Researcher: What surface does this nanobody cover on its target, TonB from Catalinimonas alkaloidigena?

The target sequence: MPEPVGGKAAFGNYLSKTLTYPKLARKEKIQGRVFVEFIVEKDGSLTNARIVKGIGGGCDEEALKAINASSPWIPGKHEGTLTRVRMIIPITFTL

The starting nanobody: EVQLVESGGGLVQPGGSLRLSCAASGRTDSVYSAGWYRQAPGKGRELVAGILLEFGYTGYADSVKGRFTISRDNAKNTLYLQMNSLRPEDTAVYYCAFFTFEESRDYVISFSYWGQGTLVTVSS

Predicted starting complex, target first:
Amino acid sequence: MPEPVGGKAAFGNYLSKTLTYPKLARKEKIQGRVFVEFIVEKDGSLTNARIVKGIGGGCDEEALKAINASSPWIPGKHEGTLTRVRMIIPITFTL
Amino acid sequence: EVQLVESGGGLVQPGGSLRLSCAASGRTDSVYSAGWYRQAPGKGRELVAGILLEFGYTGYADSVKGRFTISRDNAKNTLYLQMNSLRPEDTAVYYCAFFTFEESRDYVISFSYWGQGTLVTVSS
Repeated sequence: MPEPVGGKAAFGNYLSKTLTYPKLARKEKIQGRVFVEFIVEKDGSLTNARIVKGIGGGCDEEALKAINASSPWIPGKHEGTLTRVRMIIPITFTL
Repeated sequence: EVQLVESGGGLVQPGGSLRLSCAASGRTDSVYSAGWYRQAPGKGRELVAGILLEFGYTGYADSVKGRFTISRDNAKNTLYLQMNSLRPEDTAVYYCAFFTFEESRDYVISFSYWGQGTLVTVSS
């Protein structure tokens, strides 16, 4: 499976420091998980990033930006061969 | 716009070491991550090592883990790849890449910038 640079724990810290809670979402008390779909290419680049399920209030845009800015990822392998992998990652917004 | 120049490649014997450098110039204030890539003759380009510049987190391809180290200087304008315990299969043209994006209220546009490459040959 593909891995973010630094591993899962570093990715969590990266998100907490990179995500900005949108002012509208804070005012409207919008919380939840934004699901971002993307492909990790054989060279580790991220392509086709899109929101599969969002929560609005600007959170979807923040989540998409954070995923794109985490490029590159360590690409996935299947039986020793580099392969393209489709990922869906939840990004949590909690007040 | 970012301009990248790689250096430090050359011929080295198996087991040897090389240090690659990538000097960046231009608008580097929007660069969020960088990486070293390599392309051997007849093969596709592959990621060797990546770094999240603000945080310093690093990641490596399995084939080089434990042997290669990505780093950068304190000024954040030069990226390095320290390559130890080199093997013939490490022979490739090595490229650095910097990743930026521009954000406005309405959109985000992602960019990648690449150097011209530096050749590393590991041979007896």

Modeller: It covers parts of two helices and the adjoining loops, including target Val5, Tyr14, Ala69 and Pro72. Numbering runs sequentially along each chain, without an antibody scheme. All structures and binding effects here are computed, and none is tested by experiment.

Researcher: Is the E54R mutant a weaker or stronger partner for the target?

Modeller: Stronger, by prediction, so it becomes the baseline, the design that further mutations build on. The charge at this CDR2 position flips from negative to positive, but neither residue steadily touches the target, so contacts don't explain the gain.

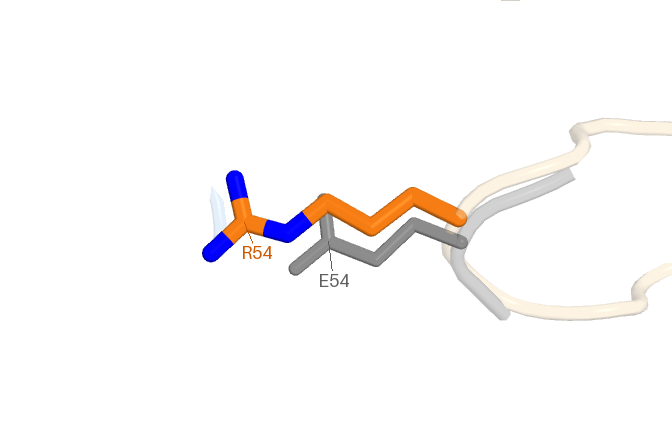
E54R, with no target residue near enough to draw; close-ups show old side chains gray, new ones orange and target residues blue. Throughout, dashed lines are the polar contacts of just the one model drawn; some don't hold up in repeat predictions, and the text doesn't count them.

Researcher: Where does G59K stand relative to the baseline?

Modeller: Far behind in predicted binding, so it is dropped. Gly59 in CDR2 grazes target Val5, Gly6 and Ile74, while the mutant cannot be placed reliably. Probably a long, charged side chain has no room there.

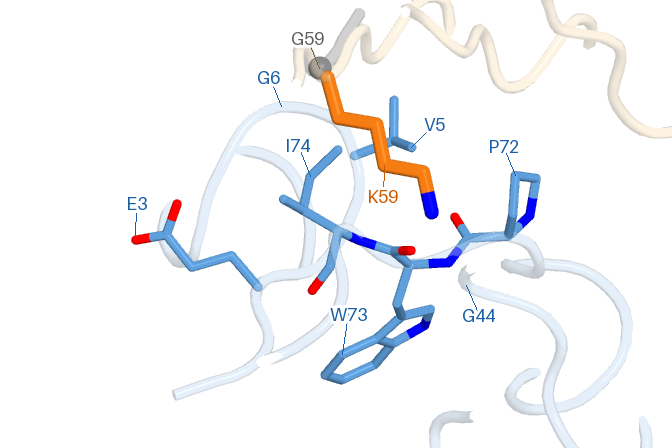
G59K overlaid on the earlier pose, beside target Val5, Gly6 and Ile74.

Researcher: Is V108T worse at binding than the baseline?

Modeller: No, it is predicted to be better, and is kept. Val108 in CDR3 has no lasting contact, whereas threonine brushes target Asn68. A hydroxyl replacing a methyl may suit this polar edge.

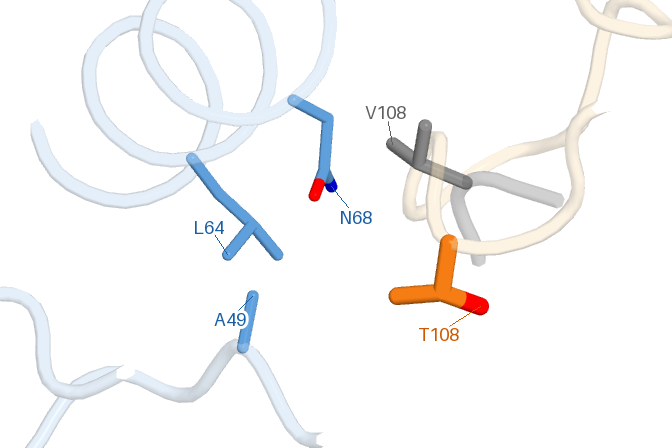
V108T beside target Ala49, Leu64 and Asn68.

Researcher: Are Y32H, Y57T and F101L together predicted to strengthen or weaken binding?

Modeller: To weaken it, so the baseline stands. In CDR1, His32 keeps tyrosine's contact with target Ala69 and adds a hydrogen bond to its backbone. In CDR3, Leu101 reaches target Lys65 and Asn68 as well as Ala69. But in CDR2, Thr57 holds only target Val5, losing Ala10 and a hydrogen bond to Asn13. That loss may outweigh the gains, though this mutant can't separate them.

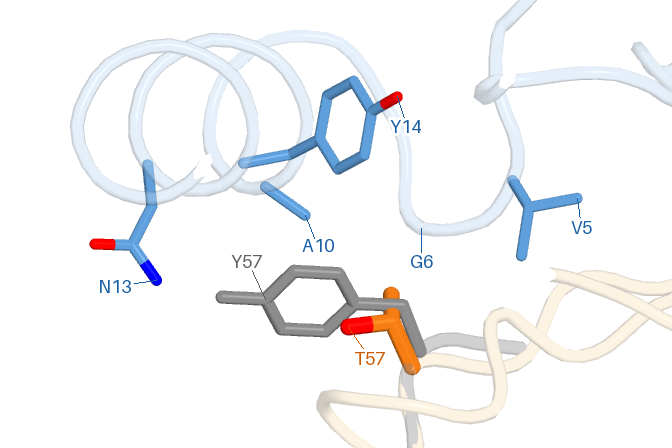
Y57T beside target Val5, Ala10 and Asn13.

Researcher: What's T108I likely to do to binding?

Modeller: Likely diminish it, by prediction, so Thr108 stays. Isoleucine trades the light touch on target Asn68 for packing against Leu64 and Lys65, and binder Arg45 and Asp62 gain salt bridges to target Asp43 and Lys77. Extra contacts need not help. With valine and isoleucine both behind threonine, polarity seems preferred here.

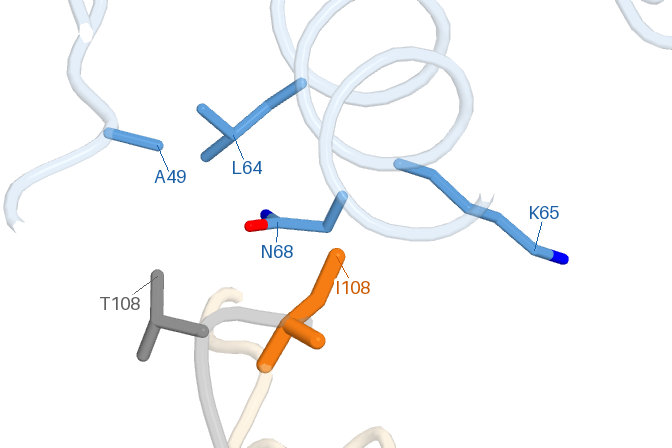
T108I beside target Leu64, Lys65 and Asn68.

Researcher: Does Y32H alone retain less affinity than the baseline?

Modeller: No, predicted affinity is about the same, and the baseline is unchanged. Both rings rest against target Ala69, and histidine's added hydrogen bond to that backbone brings no evident benefit.

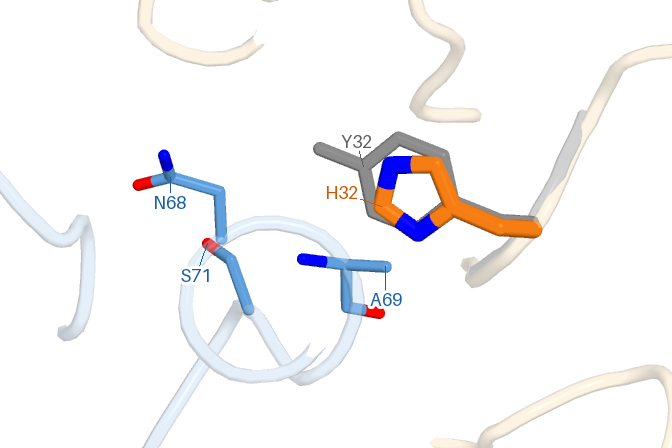
Y32H beside target Asn68, Ala69 and Ser71.

Researcher: Does V31T make a weaker or stronger partner?

Modeller: Weaker, the prediction says, so Val31 stays. Neither side chain at this CDR1 position stays in touch with the target, leaving the loss unexplained.

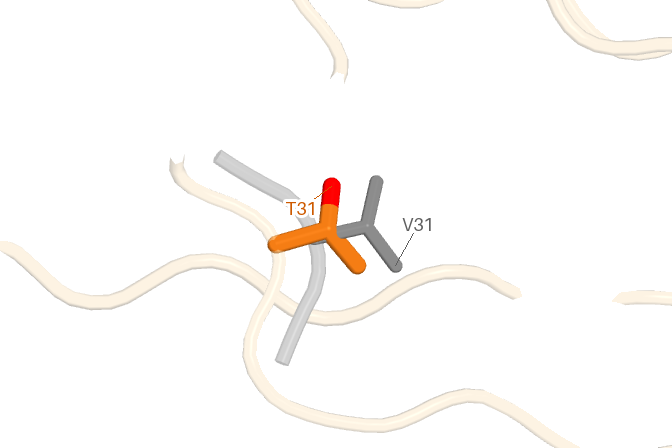
V31T, with no target residue near enough to draw.

Researcher: Where does Y57T alone stand against the baseline?

Modeller: Far behind in modelled binding, and it is discarded. Binder Tyr57 lies against target Val5 and Ala10 and hydrogen-bonds to Asn13; threonine keeps only Val5. It also has a hydroxyl, but is presumably too short to span the patch. A new hydrogen bond from framework Tyr37 to the backbone of target Asp43 doesn't compensate.

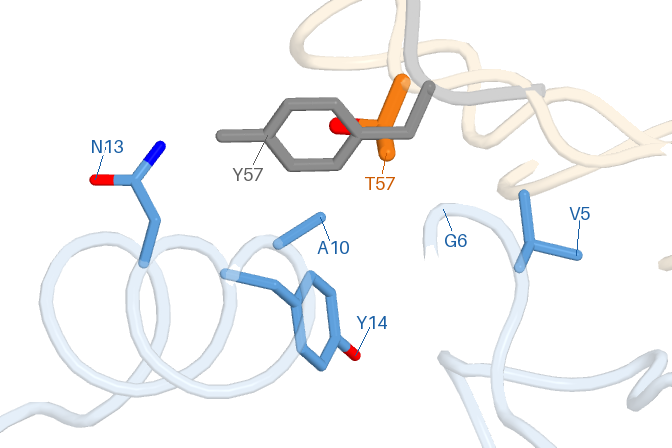
Y57T beside target Val5, Ala10 and Asn13.

Researcher: Is the mutant with Y32H, F55I and S112Y a worse binder than the baseline?

Modeller: No, it is predicted to be better, and all three carry forward. His32 bonds to the backbone of target Ala69 and now also touches Ser71. Ile55 in CDR2 keeps phenylalanine's contact with target Tyr14 but loses Lys17. Position 112 in CDR3 has no steady contact either way. Elsewhere, binder Tyr57 gains target Gly6, and binder Tyr37 bonds to target Asp43. Y32H alone is neutral, so the other mutations or the combination probably matter.

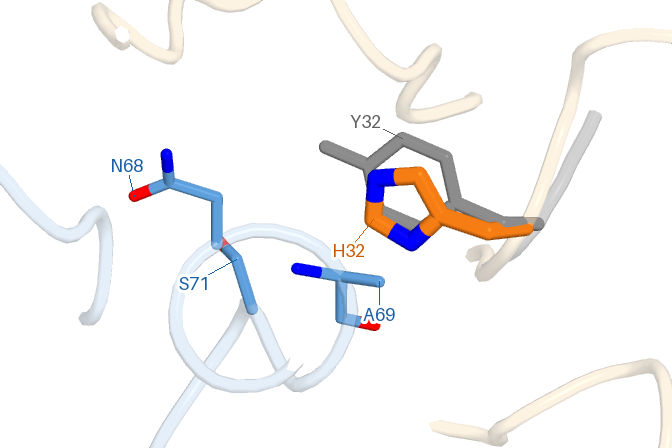
Y32H beside target Asn68, Ala69 and Ser71.

Researcher: Should Y57T, T108I and F111E together strengthen or weaken binding?

Modeller: They are predicted to weaken it greatly, and none is kept. Thr57 loses target Gly6 and Asn13, Ile108 picks up target Lys65, and position 111 in CDR3 still lacks a steady contact. Binder His32 and Tyr37 lose their hydrogen bonds, and binder Phe99 shifts from target Pro72 to Ser71. Y57T and T108I are each unfavorable alone, so F111E can't be judged.

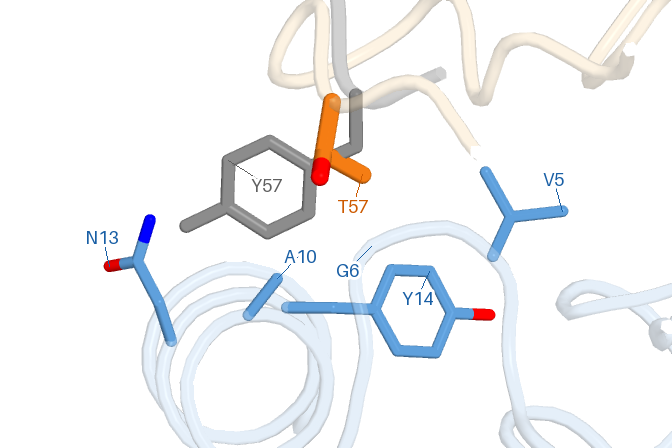
Y57T beside target Val5, Gly6, Ala10 and Asn13.

Researcher: What are Y57T, T108I and S110T likely to do?

Modeller: Sharply diminish predicted binding, so the baseline holds. Thr57 again loses target Gly6 and Asn13, and Ile108 meets target Lys65. Thr110 in CDR3 skims target Asn68 and Ser71, where serine has no steady contact. The first two mutations plausibly account for the drop.

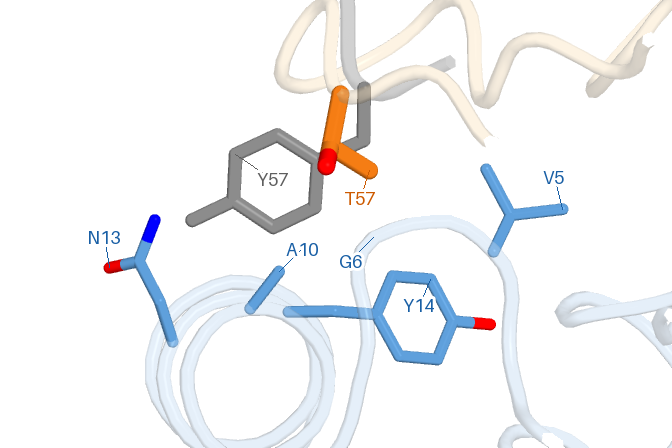
Y57T beside target Val5, Gly6, Ala10 and Asn13.

Researcher: Does the mutant with H32I, I51W and G59F retain less affinity?

Modeller: Yes, far less by prediction, and it is dropped. With no reliable placement, its contacts are unknown. Isoleucine cannot make His32's side-chain hydrogen bonds, and Ile51 and Gly59 in CDR2, which both graze target Val5, become large rings. Crowding is plausible, but no single mutation can be blamed.

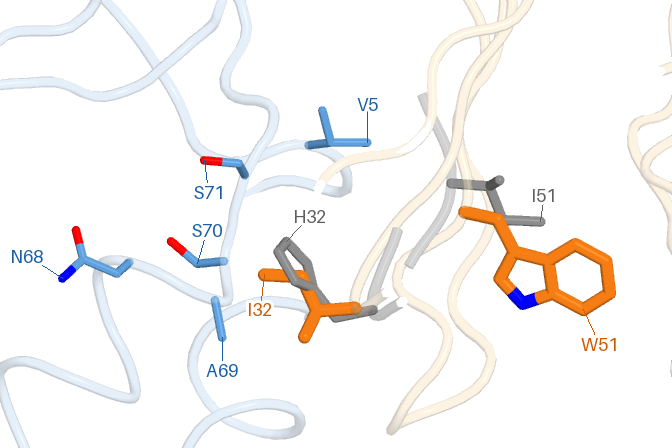
H32I and I51W with target Val5, Ala69 and Ser71.

Researcher: Is Y107H a weaker or stronger partner?

Modeller: Apparently neither, as modelled, so Tyr107 stays in CDR3. Its backbone hydrogen-bonds to target Asn68, whereas histidine only brushes target Leu64, and binder Tyr112 gains target Ser45. These changes may cancel, or each may matter little.

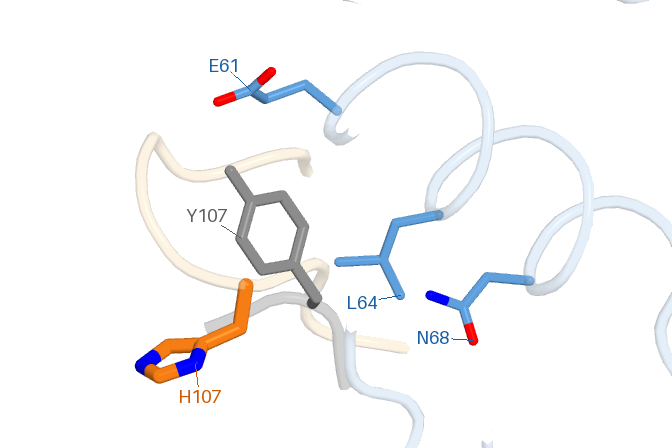
Y107H beside target Glu61, Leu64 and Asn68.

Researcher: Where does G50D stand relative to the baseline?

Modeller: Far behind in predicted binding, so Gly50 stays. This CDR2 glycine just reaches target Val5, and the mutant has no dependable bound arrangement. Aspartate probably forces bulk and charge into a tight, nonpolar spot.

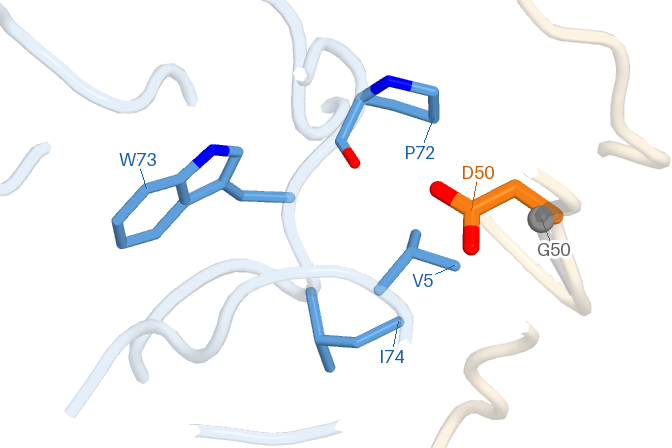
G50D overlaid on the earlier pose, beside target Val5, Pro72, Trp73 and Ile74.

Researcher: Is the mutant with F99R, F101H and F111Y worse at binding?

Modeller: Yes, it is predicted to be far worse, and these CDR3 mutations are discarded. Arg99 gives up phenylalanine's packing against target Pro72 for contact with Ser71 and a hydrogen bond to its backbone. His101 keeps target Ala69 but loses Asn68, position 111 remains unengaged, and binder Tyr37 loses its hydrogen bond. Polar groups may replace aromatic packing poorly here, though no mutation is isolated.

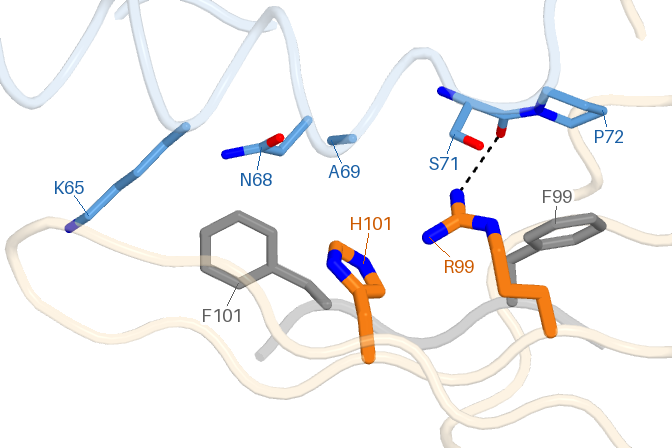
F99R and F101H beside target Asn68, Ala69, Ser71 and Pro72.

Researcher: Are Y57T, T58R and Y107H predicted to strengthen or weaken binding?

Modeller: To weaken it greatly, so none is adopted. Thr57 holds only target Val5, His107 loses target Asn68, and framework Leu47 loses target Ile74. Arg58 in CDR2 preserves threonine's hydrogen bond to target Gly6, which joins the two backbones. Y57T is the likeliest cause, given its effect alone.

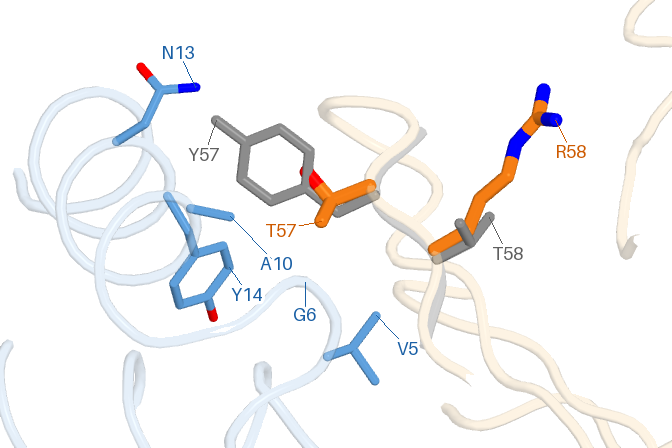
Y57T and T58R beside target Val5, Gly6, Ala10 and Asn13.

Researcher: Which design comes out best overall?

Modeller: The one carrying Y32H, E54R, F55I, V108T and S112Y. Its predicted binding is far better than the starting design's, with moderate confidence in the interface.

Its sequence: EVQLVESGGGLVQPGGSLRLSCAASGRTDSVHSAGWYRQAPGKGRELVAGILLRIGYTGYADSVKGRFTISRDNAKNTLYLQMNSLRPEDTAVYYCAFFTFEESRDYTISFYYWGQGTLVTVSS

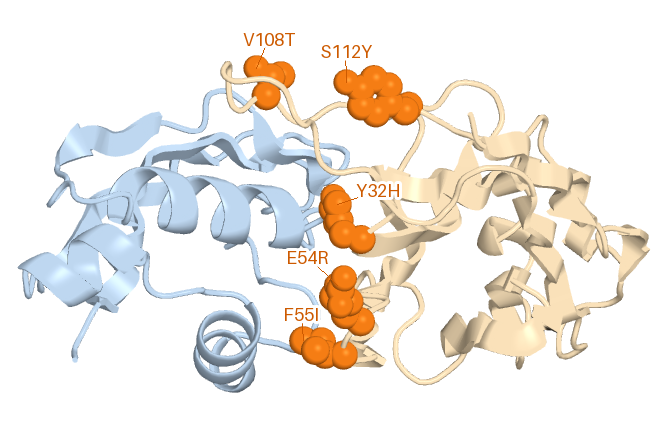
The final complex, with the target pale blue, the binder pale orange and the mutated side chains as orange spheres.

Researcher: What does this target want from a binder?

Modeller: Most clearly, the predictions favor tyrosine at binder position 57, lying over target Val5, Gly6 and Ala10 and hydrogen-bonding to Asn13. The favored design also sets hydrophobic Leu52 and Ile55 against target Tyr14, Leu47 and Phe99 against target Pro72, and Phe101 against target Asn68 and Ala69. Binder His32, Ser33, Tyr37 and Thr58 hydrogen-bond to the target's backbone. At the margins, the predictions prefer polar threonine at binder position 108 and, for unclear reasons, arginine at 54 and valine at 31. They argue against shortening Tyr57, putting bulk or charge in place of binder Gly50 or Gly59 and, more tentatively, making Phe99 and Phe101 polar.